# Swap by swap: a minibinder against an Actinomycetes SDR oxidoreductase

Target, an SDR family NAD(P)-dependent oxidoreductase from Actinomycetes: MVRWRTHRVPPANLQPQLDFYLHGAIHAVRQVVPDMITARTGTILVTTGGGSVSPVPALANITLAAAGLRNWTLNLHNELKPHNIYVAHIAISAWIGAGHPDAAPDVIAWAYTDLYETRTEPELHYVALDSRA

Starting minibinder: MLKFEFPDGTLTIERDDDGRLFVYIESKDFDFFDFFNFVIIIHNDKIIVLLFDEDKGSKEYAAKPFR

Modelled complex:
Amino acid sequence: MVRWRTHRVPPANLQPQLDFYLHGAIHAVRQVVPDMITARTGTILVTTGGGSVSPVPALANITLAAAGLRNWTLNLHNELKPHNIYVAHIAISAWIGAGHPDAAPDVIAWAYTDLYETRTEPELHYVALDSRA
Amino acid sequence: MLKFEFPDGTLTIERDDDGRLFVYIESKDFDFFDFFNFVIIIHNDKIIVLLFDEDKGSKEYAAKPFR
């Protein structure tokens, strides 16, 4: 994948990112939502990298599509809540498994468990980038 | 236990003895920006996981929950 600085992103390079991250997720969710509304049950958890929340100028093409997916997911949370359907976005700002104690896979897994069971927060920005003493 | 492999990592979904849902993300290259976009859909005891592969398009995986 080619990474582009913000002022250099060509429109043609952006389209695969939109198709890959944004349109794919939207299409799949649209296929299941009518059944969830009828049954008044369902959970949708959307994971992106942290660039969806915290801009990364050197990765503008990647983070722009993820930011769009984030916004759409948060709108969906509000729309589906009256139907007893939980939708949440998780943004991960971590080098998973690279040594930070909060970036261990089993530690991150508990965050998903908490969201699934509590069904309240529309978003979690999980940050584990620097070691703390 | 459901395990999904993608080029740069692994996604594992399981339930423990108490029925709690766990989602484990493991990266082979430690680059979280590009490789871990996915959607988990849970409905009627089924888990559907969407993994996005840049070269091959999105892939849908369906699984039954543990009993």

All structures and binding effects here were computed and would need experiments to confirm them.

## Round 1: F30P+H43F+E54H

F30P+H43F+E54H was predicted to bind better than the start and became the baseline. On binder strand 4, His43 had touched target Met36 and hydrogen-bonded to the Thr41 backbone. Phe43 traded that bond for packing across Asp35, Met36, Ala39 and Thr41, a patch that plausibly suits a nonpolar ring.

In the binder's loops, Pro30 packed on target Trp95 and made a backbone bond with Ile96, while His54 kept the bond to Gln17 and added Tyr21 and Ile62. No one swap could be given the credit.

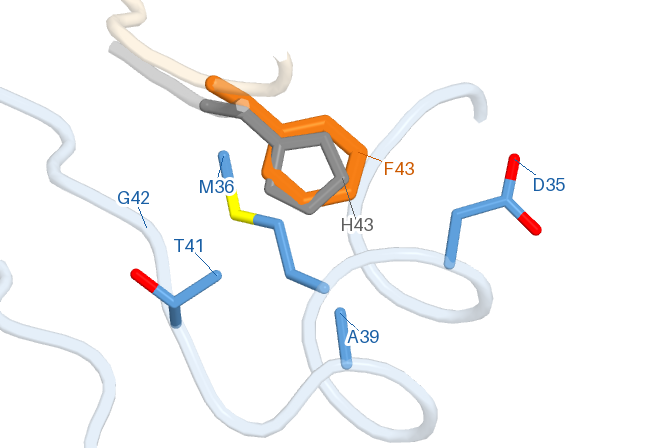
H43F beside target Asp35, Met36, Ala39 and Thr41, with the old side chain gray, the new one orange and target residues blue. The close-ups each come from a single predicted structure, whose polar contacts are dashed; the discussion ignores those that don't recur across predictions.

## Round 2: I25Y+F38Y+L50I

Predicted affinity fell sharply with I25Y+F38Y+L50I. On strand 3, Tyr25 touched target Ile96 where Ile25 had packed on Tyr112. On strand 4, Tyr38 kept its backbone pairing with target Thr47 and added a hydrogen bond to Tyr112, while strand 5's Ile50 stayed on Ala28. The extra bond did not rescue the combination, perhaps because the bulkier tyrosines fitted poorly.

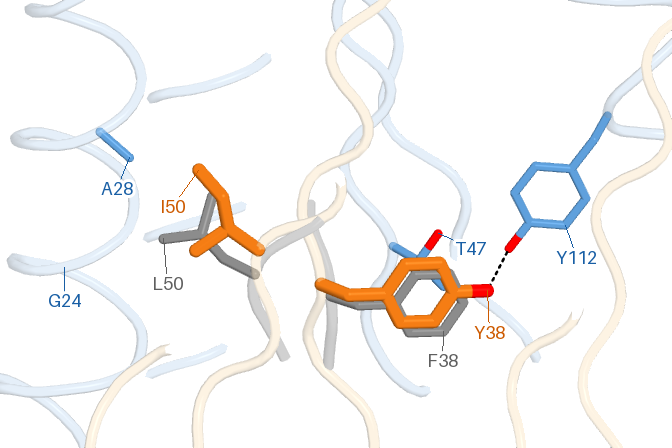
F38Y and L50I with target Ala28, Thr47 and Tyr112.

## Round 3: F32P

F32P left predicted affinity about the same, so the baseline kept Phe32. That loop residue had packed on target Ile96, whereas proline made no lasting contact. The ring therefore seemed dispensable, although new contacts elsewhere may have compensated.

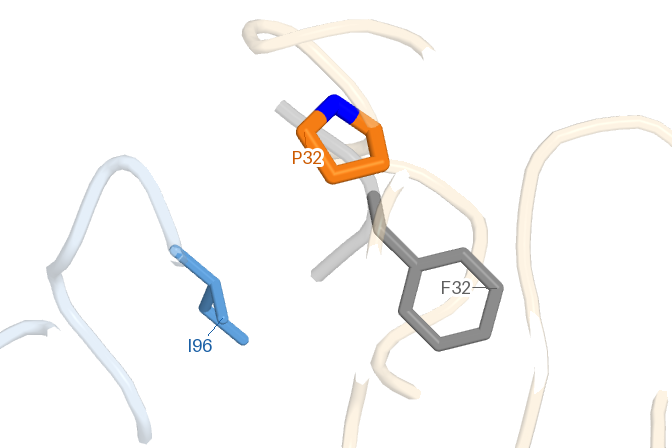
F32P near target Ile96.

## Round 4: S27Y+F43Y+D55W

S27Y+F43Y+D55W was computed to be roughly neutral and was not kept. Strand 3's Tyr27 packed on target Ile96, which serine had only grazed, and loop residue 55 moved from target Val2 to Met1. Tyr43 held Met36 and reached Val32 but gave up Asp35, Ala39 and Thr41. Larger aromatics seemed to redistribute the packing without improving it.

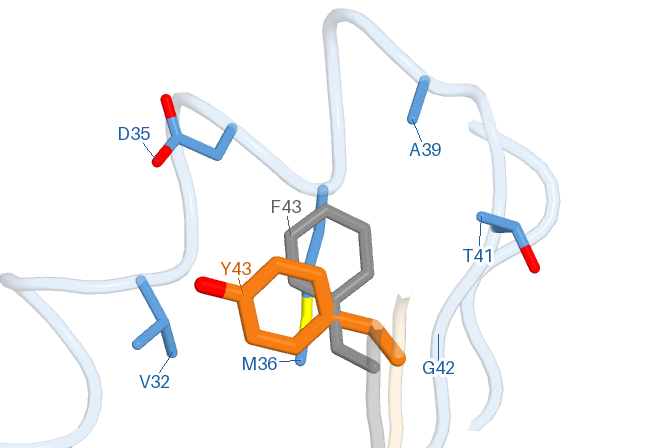
F43Y with target Val32, Asp35, Met36 and Ala39.

## Round 5: E26Y+N37D+I42L

E26Y+N37D+I42L gave a predicted gain, and all three swaps entered the baseline. On strand 4, Asp37 kept asparagine's hydrogen bond to target Tyr21 and added one to the Gly49 backbone, consistent with a carboxylate accepting from a backbone NH. Leu42 retained the backbone pairing with target Thr43 and the packing on Tyr116, and now packed on Thr43 too. Strand 3's Tyr26 sat on target Pro105 as glutamate had, and rings often stack well on proline. Each was a plausible contributor.

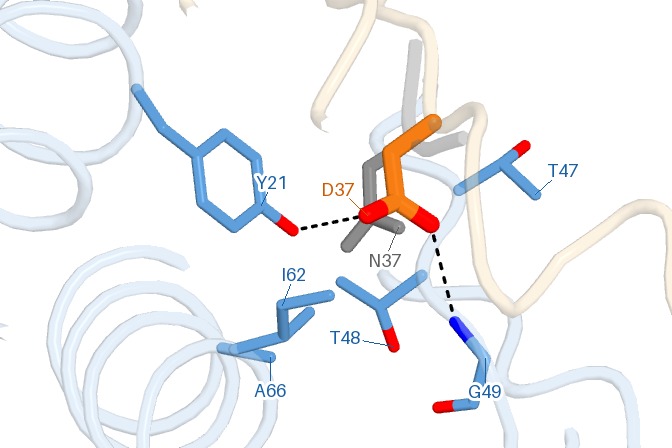
N37D with target Tyr21, Thr48 and Gly49.

## Round 6: F22R

On its own, F22R was computed to be favorable and joined the baseline. Phe22, on strand 3, had packed on target Trp110. Arginine preserved that contact, added Ala109 and hydrogen-bonded to Thr113. Its long stem can lie against a helix while its tip donates hydrogen bonds, which probably suited this mixed polar and nonpolar surface.

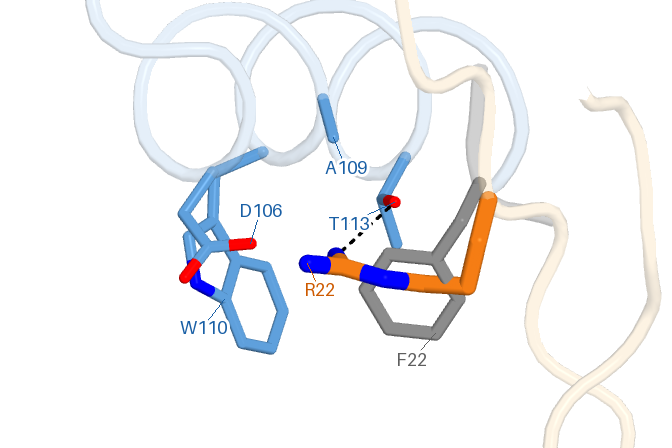
F22R with target Ala109, Trp110 and Thr113.

## Round 7: F33E+F38Y+I40V

A large predicted loss followed F33E+F38Y+I40V. Binder residues 38 and 40 had paired backbone to backbone with target Thr47 and Leu45, and both pairings disappeared. Tyr38 lay against target Tyr21 and Thr48 instead, and Val40 made only glancing contact, suggesting that strand 4 had slipped. Loop residue 33 was marginal as either phenylalanine or glutamate.

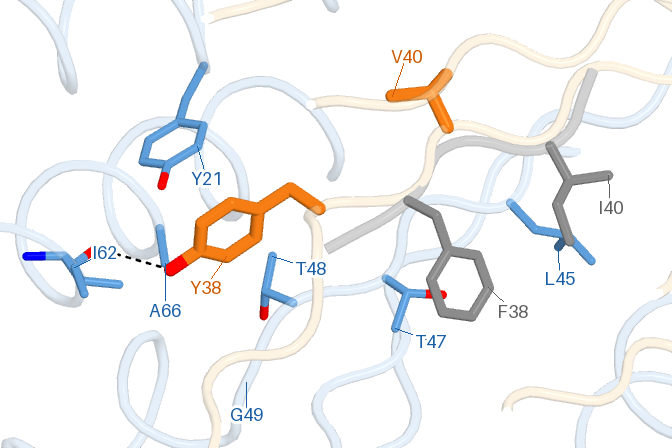
F38Y and I40V with target Tyr21, Leu45, Thr47 and Thr48.

## Round 8: Y24E+F38Y+V39I

Y24E+F38Y+V39I was predicted to bind much worse. Strand 3's Glu24 touched target Asp106 and Ala109 as tyrosine had, but likely brought charge repulsion with Asp106. On strand 4, Ile39 added target Ala25 to its Val46 contact, and Tyr38 stayed paired with Thr47 while bonding to Tyr112. F38Y had again accompanied a large predicted loss, which made it suspect, though other swaps always came with it.

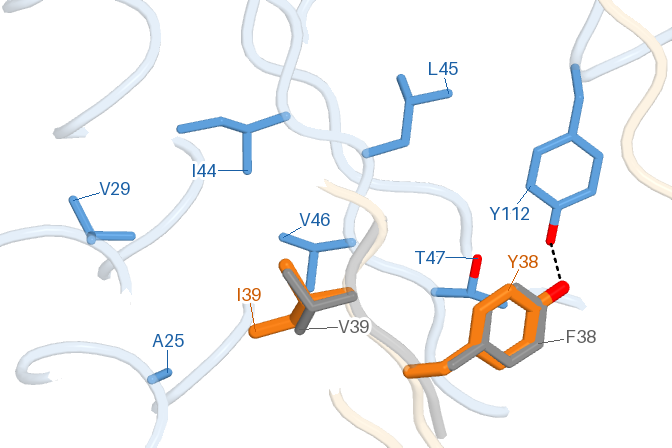
F38Y and V39I with target Ala25, Val46, Thr47 and Tyr112.

## Round 9: L21S

The single swap L21S was computed to be strongly unfavorable. Serine kept this strand 3 position's backbone hydrogen bond to target Thr113 but lost leucine's packing on Tyr116. Next door, binder Arg22 lost its contacts with target Ala109 and Thr113. Leucine's nonpolar bulk probably both covered the tyrosine ring and steadied this stretch of strand.

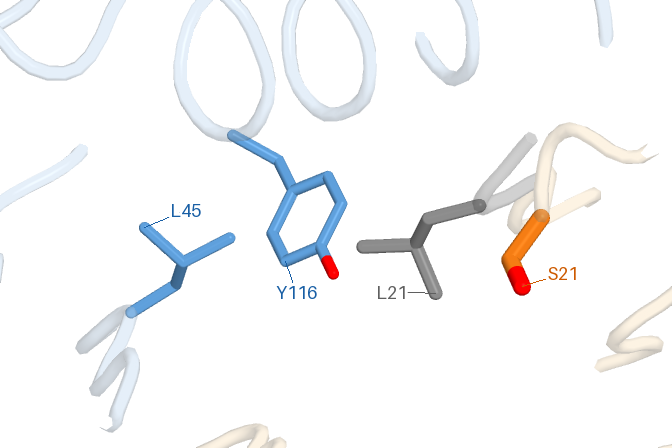
L21S with target Leu45 and Tyr116.

## Round 10: F33I+L42S+S58V

With F33I+L42S+S58V, predicted affinity fell. Ile33 in the loop packed on target Trp95 and Val58 on strand 6 packed on Phe20, where the old residues had hardly reached the target. Ser42 kept the pairing with target Thr43 and still touched Tyr116, now with a hydrogen bond. One reading is that this bond was a poor substitute for leucine's nonpolar surface.

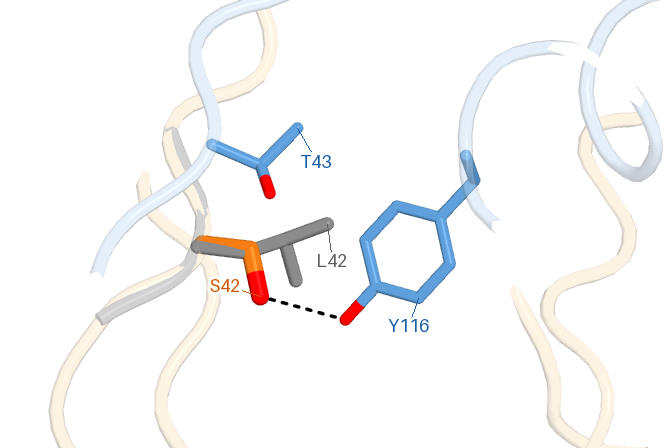
L42S with target Thr43 and Tyr116.

## Round 11: P30Y+D34L+F38D

P30Y+D34L+F38D produced a large predicted loss, and the binder could not be placed reliably on the target. Loop residues Pro30 and Asp34 had made little or no contact, whereas Phe38 had paired with target Thr47 and packed on Tyr112. Putting a charge in that ring's place was a likely cause, but there were no new contacts to check this against.

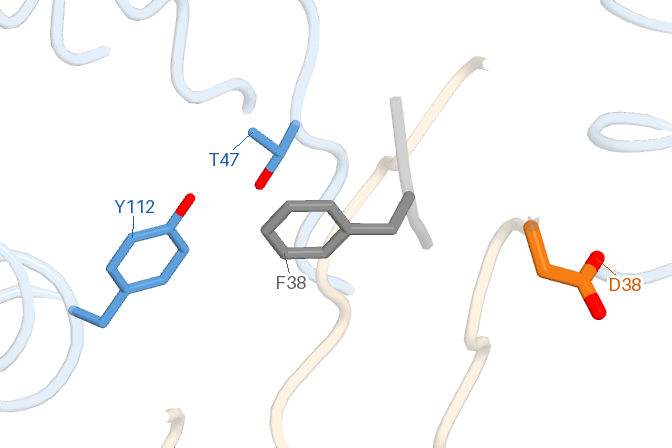
F38D laid onto the baseline's pose, with target Thr47 and Tyr112.

## Round 12: D37Y+L50T+F52L

D37Y+L50T+F52L was computed to be unfavorable. Tyr37 spread over target Tyr21, Thr48, Gly49, Ile62 and Ala66 but made neither of aspartate's hydrogen bonds. On strand 5, Thr50 loosened its hold on target Ala28, and Leu52 kept Tyr21 while losing Phe20 and Ala25. Lost bonds and thinner coverage of that helix could both have mattered.

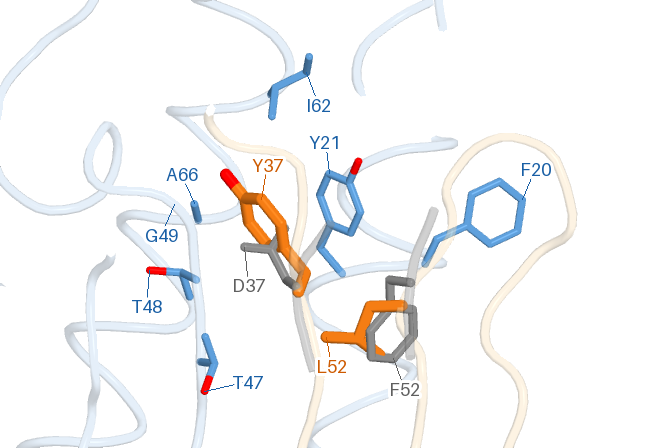
D37Y and F52L with target Phe20, Tyr21, Gly49 and Ile62.

## Round 13: L21P+I40M+F43L

Predicted affinity dropped steeply for L21P+I40M+F43L, with no dependable binding arrangement. Leu21 had bonded through its backbone to target Thr113, Ile40 had paired with Leu45, and Phe43 had covered the Met36 patch. Proline lacks a backbone NH and disrupts strands, so L21P was the natural suspect, though the other swaps could not be cleared.

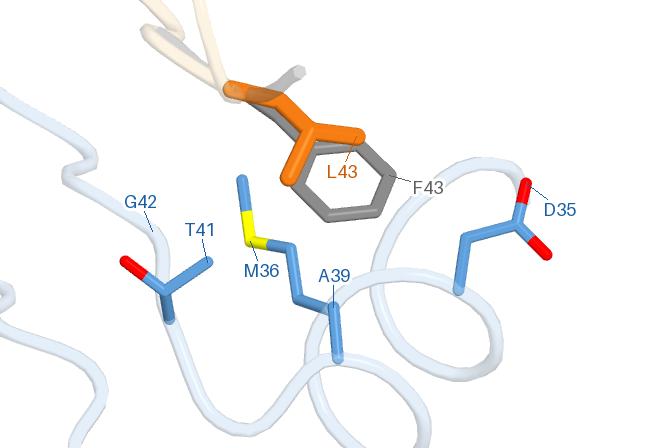
F43L with target Asp35, Met36, Ala39 and Thr41.

## Round 14: V39I+I48L+G57A

V39I+I48L+G57A was predicted to bind worse. Ile39 again added target Ala25, but nearby binder Ile41 lost Val29, as in round 8, hinting at crowding. Strand 5's Leu48 lost isoleucine's faint contact with target Val32, and strand 6's Ala57 packed on Phe20, which glycine had only brushed. These small changes did not clearly explain the result.

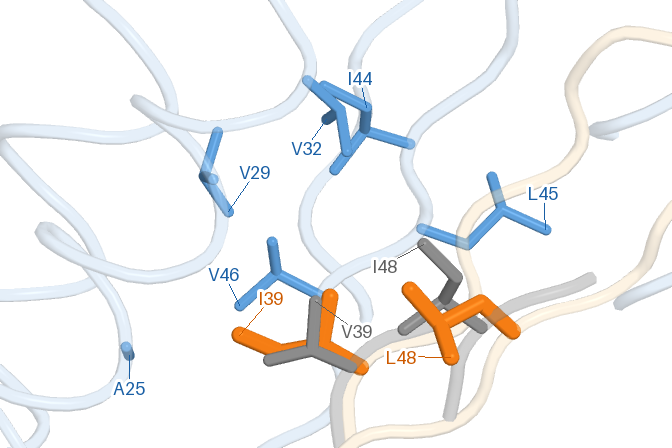
V39I and I48L with target Ala25, Val29, Val32 and Val46.

## Round 15: V23E+Y24H+L42I

For V23E+Y24H+L42I, the predicted loss was large. Strand 3's Glu23 still lay on target Tyr112, placing a charge where valine had offered a nonpolar surface, which was probably costly. His24 added a hydrogen bond to target Asp106, and Ile42, the starting residue, kept Thr43 and Tyr116. Binder Arg22 also lost its bond to target Thr113.

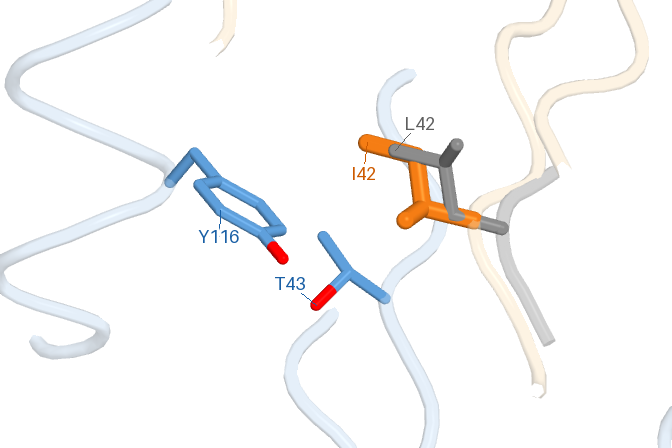
L42I with target Thr43 and Tyr116.

## Round 16: P30R+D37L+F43I

P30R+D37L+F43I was computed to be highly unfavorable. Leu37 packed on target Tyr21 and Thr48 but could not make aspartate's side-chain hydrogen bonds. Ile43 held target Asp35 and Met36 without reaching Ala39 or Thr41. Arg30 packed on target Trp95, which proline had only skimmed in the baseline, but this apparently did not offset the changes on strand 4.

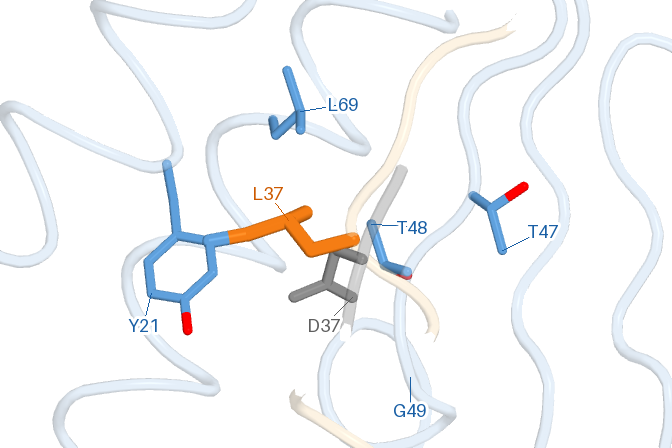
D37L with target Tyr21, Thr48 and Gly49.

## Round 17: Y24R+F32L+F35A

Predicted affinity held roughly steady with Y24R+F32L+F35A, and the baseline stayed. Arg24 formed a salt bridge with target Asp106, although binder Arg20 lost its own with Glu117. In the loop, Ala35 gave up phenylalanine's packing on target Leu59 and Ile62, and Leu32 remained peripheral. Gains and losses may have cancelled.

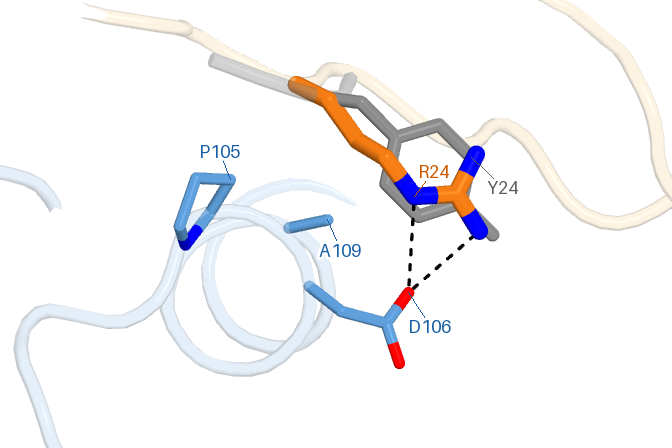
Y24R with target Pro105, Asp106 and Ala109.

## The best design

The round 6 design, carrying F22R+E26Y+F30P+N37D+I42L+H43F+E54H, was best overall and was predicted to bind far better than the start, with a confidently modelled interface.

Its sequence: MLKFEFPDGTLTIERDDDGRLRVYIYSKDPDFFDFFDFVIILFNDKIIVLLFDHDKGSKEYAAKPFR

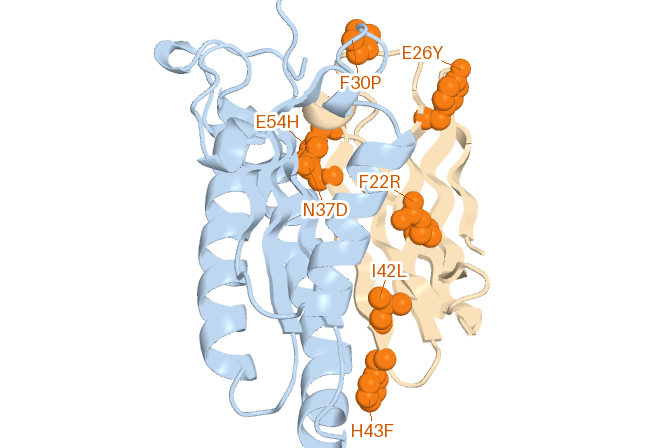
The whole final complex, with the target pale blue, the binder pale orange and side chains that differ from the start as orange spheres.

## What the predictions favor against this target

The predictions favored extending the target's sheet, with binder Phe38, Ile40 and Leu42 paired by their backbones to target Thr47, Leu45 and Thr43. Nonpolar side chains suited this strand, including Phe38 against target Tyr112, Leu42 against Tyr116 and Phe43 over the Met36 patch. Binder position 37 was the exception, where a short hydrogen-bond acceptor reached target Tyr21 and Gly49.

Single swaps gave the clearest evidence on strand 3, favoring leucine over serine at binder position 21, against target Tyr116, and arginine over phenylalanine at 22, against Trp110 and Thr113. On strand 5, binder Leu50 and Phe52 covered the target helix from Phe20 to Ala28. The loop ring at binder position 32 appeared optional.

Beyond L21S, the warnings came from combined swaps and were less certain. On the binder, they argued against proline at 21, acids at 23 or 24, nonpolar or aromatic replacements at 37, tyrosine or aspartate at 38, isoleucine at 39, and smaller side chains at 42, 43, 50 or 52.